The target was the Tat pathway signal sequence protein from leotiomyceta.

Target sequence: MNDEESLSCGVLNFADFMTPPGNVRYPMVYNLTYTREPTDETNAAWDAMFPTGVGFVKHPEISPELSGIAVFHELHCVNMLRVGYYAALNGNIAEMQHIHDHNKRPDPHHLRHCFDYLRQSLICNADTNLEPVDFELGGVTGWKFERTCRNFDKVKEWAEEWHSWDPAIEQPGRR

Starting nanobody (VHH), numbered sequentially along the chain: EVQLVESGGGVVQPGGSLRLSCVASRIIFFLPAIAWYRQTPGNQRDWLATIILMSTRKYADSVKGRFTVSRDNAKNTVYLQMNSLRPEDTALYYCRDEILEYWGQGTLVTVSS

The two are predicted to dock like this:
Amino acid sequence: MNDEESLSCGVLNFADFMTPPGNVRYPMVYNLTYTREPTDETNAAWDAMFPTGVGFVKHPEISPELSGIAVFHELHCVNMLRVGYYAALNGNIAEMQHIHDHNKRPDPHHLRHCFDYLRQSLICNADTNLEPVDFELGGVTGWKFERTCRNFDKVKEWAEEWHSWDPAIEQPGRR
Amino acid sequence: EVQLVESGGGVVQPGGSLRLSCVASRIIFFLPAIAWYRQTPGNQRDWLATIILMSTRKYADSVKGRFTVSRDNAKNTVYLQMNSLRPEDTALYYCRDEILEYWGQGTLVTVSS
């Protein structure tokens, strides 16, 4: 690291809790592919963000028992909300809401779970990157600026290295 | 804990179709990799098909073109559509969570003339 990076990290008027996480510049650029309705193409684009093992890992010291890395759970939740949005928009709300048993009501628990899970995940991370106001547009778009972020590519590579998935050989009765 | 429950097995004539379902018996929020297997008496379980995440599908050569795996994430359910069934497809069919390594109890498919 050079002195310029050291000076950047030493901004004296930042409280510790306001320092953004990580040190990777990430451009916030709108990408329509991830916003469109579910198709083979758009689903494949979403799937491609996941490592082998889908973000589940075992590591002898960090996670000796099977664990999921939270960011992949968060990404899956965003994708499920996309699926739910287009299902509702296309008039499939009845299939999500109207399966009735007088003593048991069907509830798409994993979609409702995703709302609260993402809410708490965002609060937990408390991203302090500042988004400039565009006073001509009258708000904040969040696009066309850079954030300081964790290195997602390295997280994905690590998850790939330590994935626990081995479909080649099964041991029945292990569970 | 989590149990996988297969359903949709039954007796069908050769050339017929069946649709199997695999659903978790408890509330779970994510089934990222679900596979279908089948077993005949005295034999090992044969892998048939796997669905990974939204759309990545893999098939054994023995069932390509006849079987289709799919999922409905809103219902947390994975399906195996079996078409052009043959007597040699008679077996006990299982779903398996390939990450957690959980097996279902199996559902019997009988194809008889």

Every structure and outcome described here was predicted by computation, and none was measured.

The first step put valine in place of Thr56, a CDR2 residue of the binder that hydrogen-bonded to the target's Asp47. The substitution was predicted to be harmless, and the starting design remained the running best. Valine only grazed Asp47 and the binder shifted, which suggested that the hydrogen bond was dispensable.

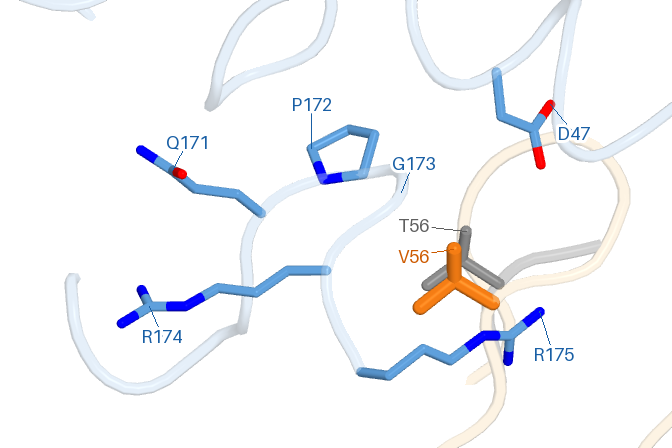
Valine (orange) in place of the binder's Thr56 (gray), with target residues Asp47 and Gln171 to Arg175 in blue. The close-ups each come from a single predicted structure, whose polar contacts are dashed; a bond that most other predictions lack is treated as absent in the text.

Glycine was tried in place of the binder's neighbouring Arg57, which had no consistent contact with the target. This design ranked worse. Glycine made no lasting contact either, but the binder moved and lost interactions with the target's Asp47, Gly53 and Trp165, perhaps because so flexible a residue loosened CDR2.

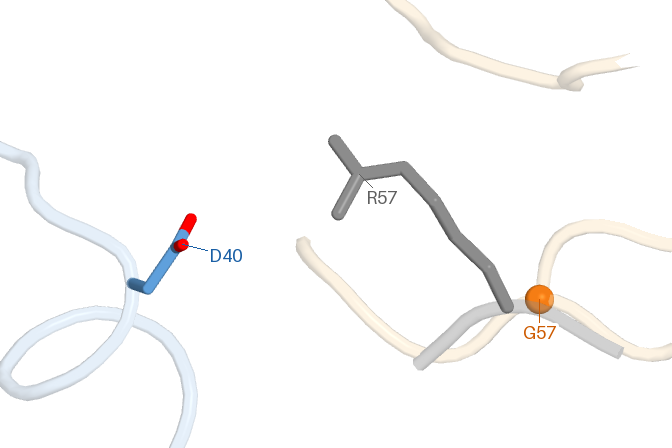
Glycine in place of the binder's Arg57, with the target's Asp40.

In CDR1, tryptophan was put in place of Phe30, which lay against the target's Phe56 and His76. The result ranked better and became the running best. Tryptophan kept both partners and also reached the target's Phe50 and Val54. Its larger ring probably filled this mostly hydrophobic patch more completely.

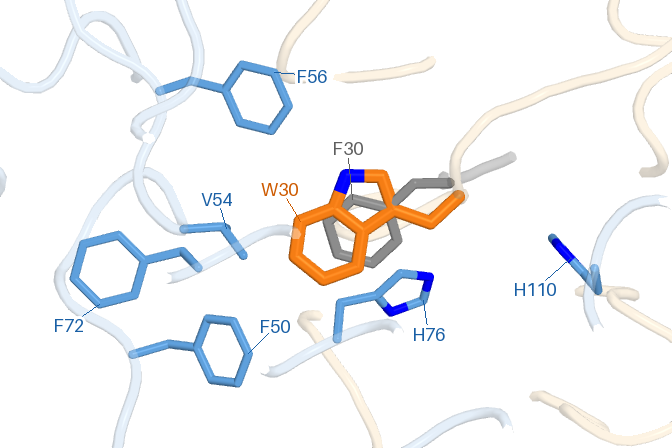
Tryptophan in place of the binder's Phe30, with the target's Phe50, Val54, Phe56 and His76.

Next came valine in place of Ala33, a CDR1 residue resting on the target's Trp165. The ranking hardly moved, so alanine stayed. Valine met the same tryptophan and was apparently too short to find another partner.

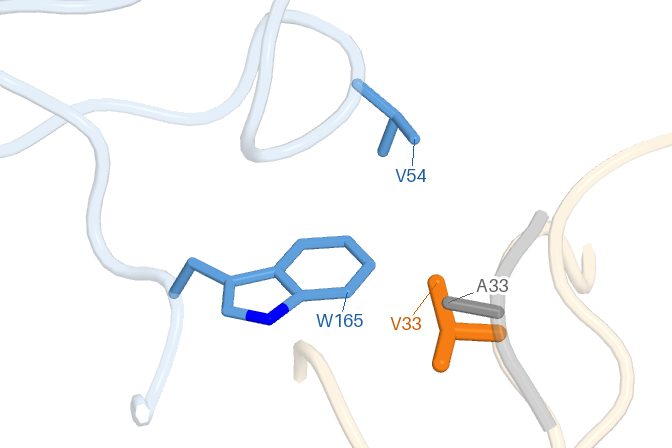
Valine in place of the binder's Ala33, with the target's Val54 and Trp165.

Leucine in place of Ile27 altered a CDR1 side chain that touched the target's His109. It was predicted to be harmless but was not adopted. Leucine had no settled partner, implying that the histidine contact contributed little.

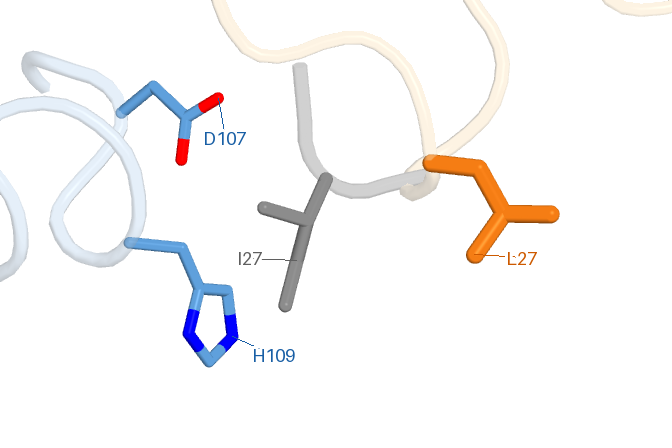
Leucine in place of the binder's Ile27, with the target's Asp107 and His109.

One step combined proline in place of Phe29 in CDR1 with aspartate in place of Ser55 in CDR2. The phenylalanine had no stable contact in the running best, while the serine hydrogen-bonded to the target's Asp47 through both backbone and side chain. Together the substitutions were predicted to be harmful. In a shifted pose, proline brushed the target's His76, His110 and His113, and aspartate kept the backbone bond but lay near the target's Asp40. Charge repulsion or a constrained CDR1 backbone could have been responsible, but neither was tested alone.

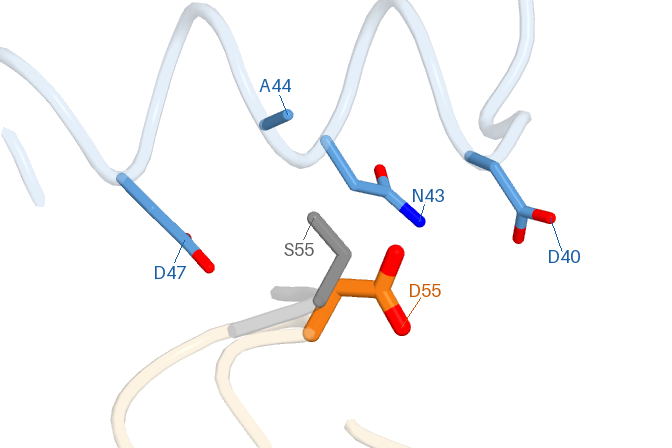
Aspartate in place of the binder's Ser55, with the target's Asp40, Asn43, Ala44 and Asp47.

Methionine was then put in place of Thr50, a CDR2 residue with no regular target partner at that stage. The design ranked about the same, and threonine was retained. Methionine found no partner either, and small gains and losses elsewhere seemed to cancel.

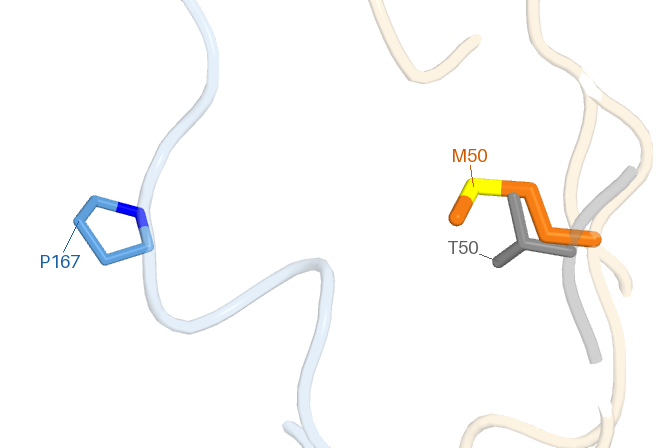
Methionine in place of the binder's Thr50, with the target's Pro167.

Isoleucine in place of the binder's Trp30 changed the residue lying against the target's Phe50, Val54, Phe56 and His76. This variant ranked worse. The binder shifted, and isoleucine touched only the target's His76 and Met80. Alongside the comparison with phenylalanine, this suggested that the patch favored a broad aromatic surface.

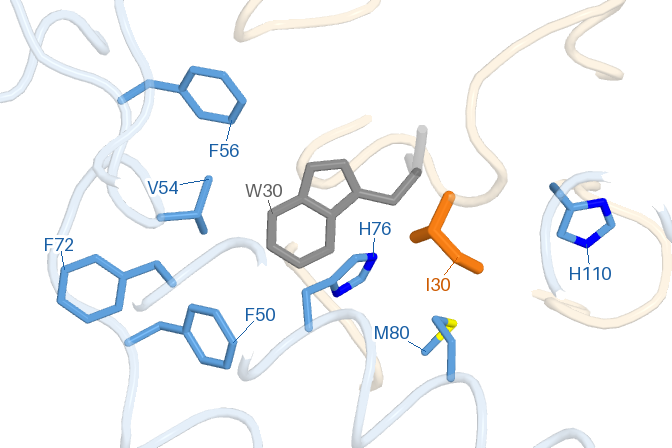
Isoleucine in place of the binder's Trp30, with the target's Phe50, Val54, Phe56, His76 and Met80.

Leucine was tried in place of the binder's Ala33, whose contact was still the target's Trp165. Predicted to be helpful, it joined Trp30 in the running best. Leucine spanned the target's Val54 and Trp165. As the pose adjusted, the binder's Thr50 also met Trp165, and its framework Tyr37 met the target's Ala168 and Ile169. Leucine probably had the reach, lacking in alanine and valine, to bridge these nonpolar surfaces.

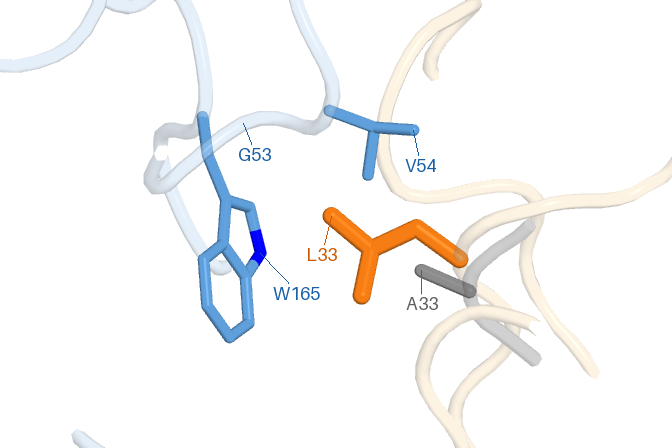
Leucine in place of the binder's Ala33, with the target's Gly53, Val54 and Trp165.

The following step put tyrosine in place of that Leu33, which sat against the target's Val54 and Trp165. It ranked worse than leucine. Tyrosine hydrogen-bonded to Trp165 but gave up the nonpolar contacts, and the shifted framework lost contacts with the target's Ala168, Ile169 and Pro172. The rigid, polar-tipped ring was likely a poor fit for the space.

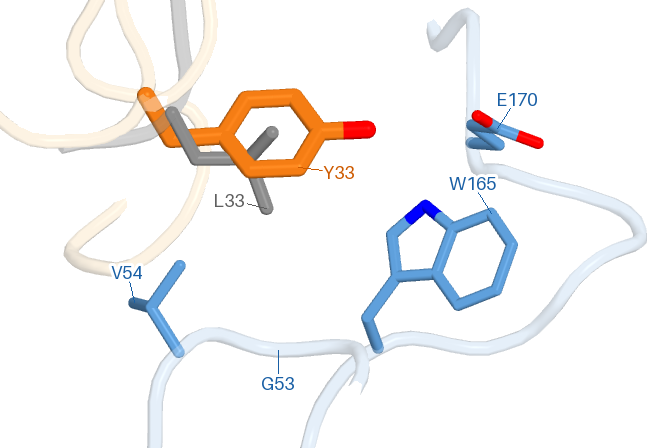
Tyrosine in place of the binder's Leu33, with the target's Val54, Trp165 and Glu170.

Alanine was introduced in place of the binder's Ser55, which by then held the target's Asp47 only through a backbone hydrogen bond. The ranking was essentially unchanged, and serine stayed. Alanine preserved that bond and touched the target's Asn43 and Ala44, so the serine hydroxyl appeared unnecessary.

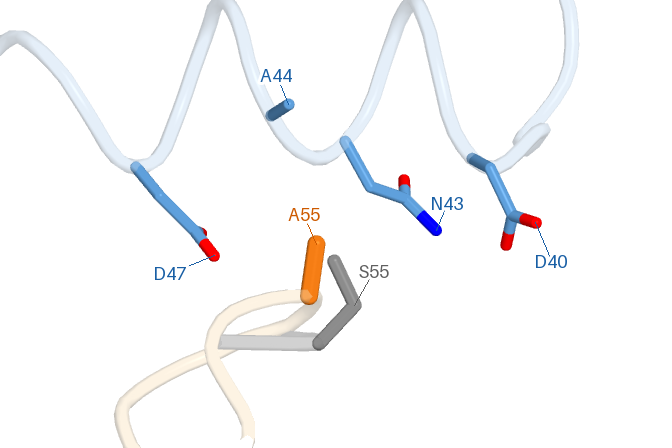
Alanine in place of the binder's Ser55, with the target's Asn43, Ala44 and Asp47.

Methionine in place of Leu31 in CDR1 was paired with phenylalanine in place of Lys58 in CDR2. Neither original residue had a persistent target contact. The pair ranked better, and both were carried forward. Methionine remained without a partner, whereas phenylalanine settled against the target's Trp165, Gln171, Gly173 and Arg174. The binder's Trp30 also gained a hydrogen bond to the target's His76. The new aromatic packing was a plausible cause, although the step could not separate the two substitutions.

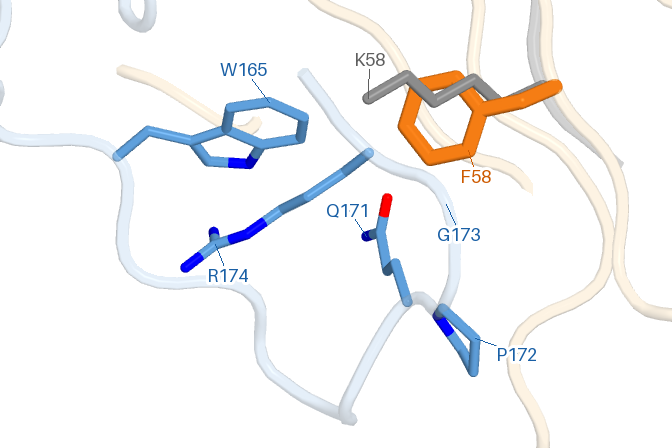
Phenylalanine in place of the binder's Lys58, with the target's Trp165 and Gln171 to Arg174.

Threonine was tested in place of Pro32, a CDR1 residue touching the target's Val54. It was predicted to be harmless, leaving the running best unaltered. Threonine leaned instead on the target's His76, which lost its hydrogen bond to the binder's Trp30, in what seemed an even trade.

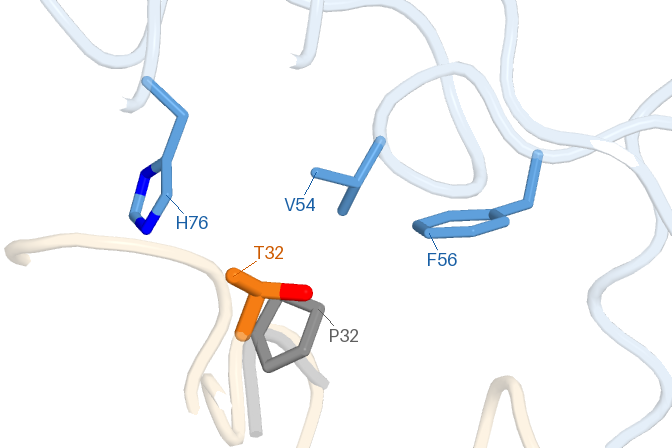
Threonine in place of the binder's Pro32, with the target's Val54, Phe56 and His76.

Lysine in place of the binder's Leu33 revisited the contact with the target's Val54 and Trp165. The design ranked far worse. Lysine left both residues and hydrogen-bonded to the backbone of the target's Pro172, while framework contacts with the target's Ala168 and Ile169 disappeared. A charge was probably costly in this hydrophobic setting.

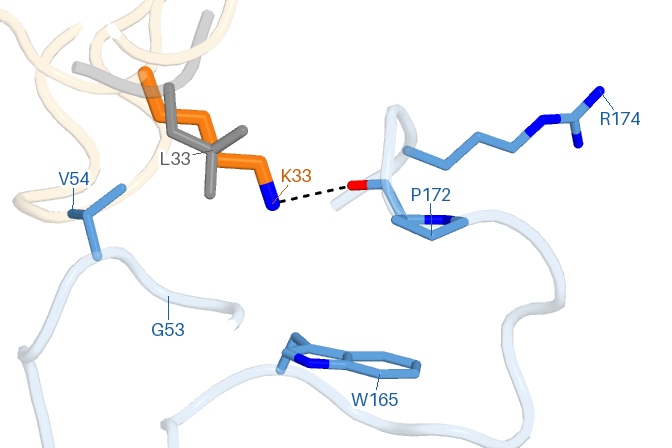
Lysine in place of the binder's Leu33, with the target's Val54, Trp165 and Pro172.

Phenylalanine was put in place of the binder's Ser55, still linked by a backbone hydrogen bond to the target's Asp47. This ranked about level with the running best and was not kept. The bond survived and the ring lay along the target's Asp40, Asn43 and Ala44, but neighbouring binder residues lost some contact with Asp47, possibly offsetting the gain.

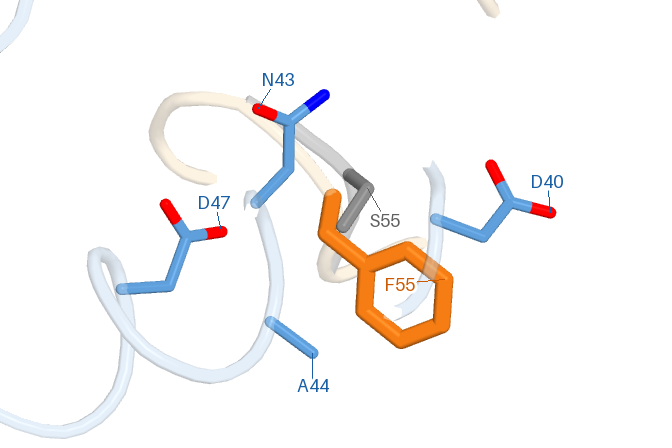
Phenylalanine in place of the binder's Ser55, with the target's Asp40, Asn43, Ala44 and Asp47.

Another step joined valine in place of Ala35 in CDR1 with leucine in place of Ile99 in CDR3. The alanine had just reached the target's Gln171, and the isoleucine had rested on the target's Gly53 and Phe56. The combination was predicted to be very harmful. Valine skimmed the target's Ile169 and Pro172, and leucine met its Phe56 and Leu66. The binder moved, parting its Tyr37 from the target's Ala168, Ile169 and Gln171. Either substitution might have caused this displacement.

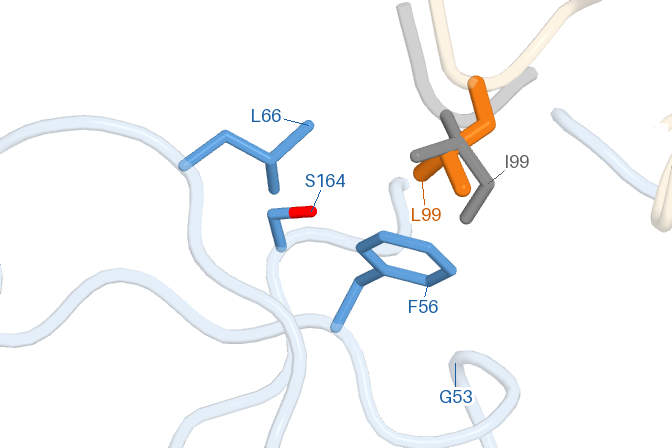
Leucine in place of the binder's Ile99, with the target's Gly53, Phe56 and Leu66.

Leucine was also tried in place of Glu98, a CDR3 residue that lay against the target's Trp165 and hydrogen-bonded to both it and Gln171. The resulting design ranked far worse. Leucine touched only the target's Ile169, the pose changed, and the binder's Tyr37 again lost its partners. The glutamate's hydrogen bonds, which a leucine side chain cannot form, had probably helped to position this stretch of the target.

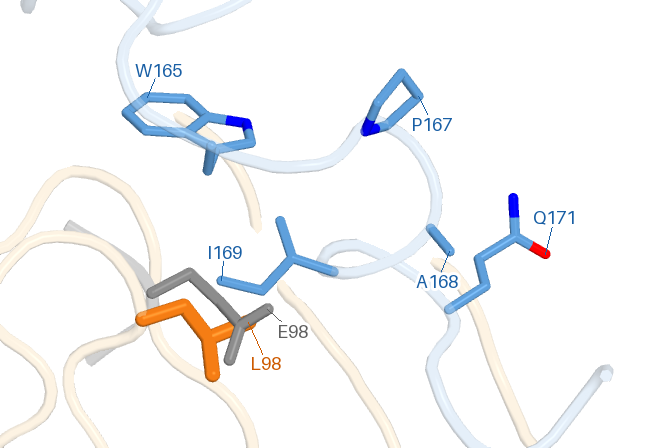
Leucine in place of the binder's Glu98, with the target's Trp165, Ile169 and Gln171.

The best design overall carried tryptophan in place of Phe30, methionine in place of Leu31, leucine in place of Ala33 and phenylalanine in place of Lys58. It ranked far better than the starting nanobody, and its interface was predicted with confidence.

Final sequence: EVQLVESGGGVVQPGGSLRLSCVASRIIFWMPLIAWYRQTPGNQRDWLATIILMSTRFYADSVKGRFTVSRDNAKNTVYLQMNSLRPEDTALYYCRDEILEYWGQGTLVTVSS

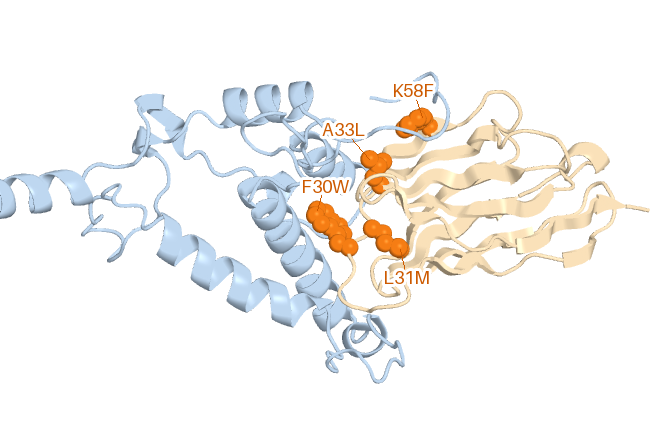
The whole final complex, with the target in pale blue, the binder in pale orange and the side chains that differ from the start as orange spheres.

Taken together, the predictions favored a large aromatic residue at binder position 30, against the target's Val54, Phe56 and His76, and a leucine-sized aliphatic residue at position 33, bridging the target's Val54 and Trp165. Along the target's C-terminal stretch, they favored keeping the binder's Glu98 for its hydrogen bonds to Trp165 and Gln171, and preserving the contacts of framework Tyr37 and Trp47. Phenylalanine at binder position 58 covered the same stretch, though its predicted benefit was seen only together with Met31. CDR2 held the target's Asp47 largely through backbone hydrogen bonds, and binder position 55 accepted serine, alanine or phenylalanine.

Within the binder, the predictions disfavored isoleucine at position 30, tyrosine and especially lysine at 33, glycine at 57 and leucine at 98. Proline at 29 with aspartate at 55, and valine at 35 with leucine at 99, were disfavored as pairs.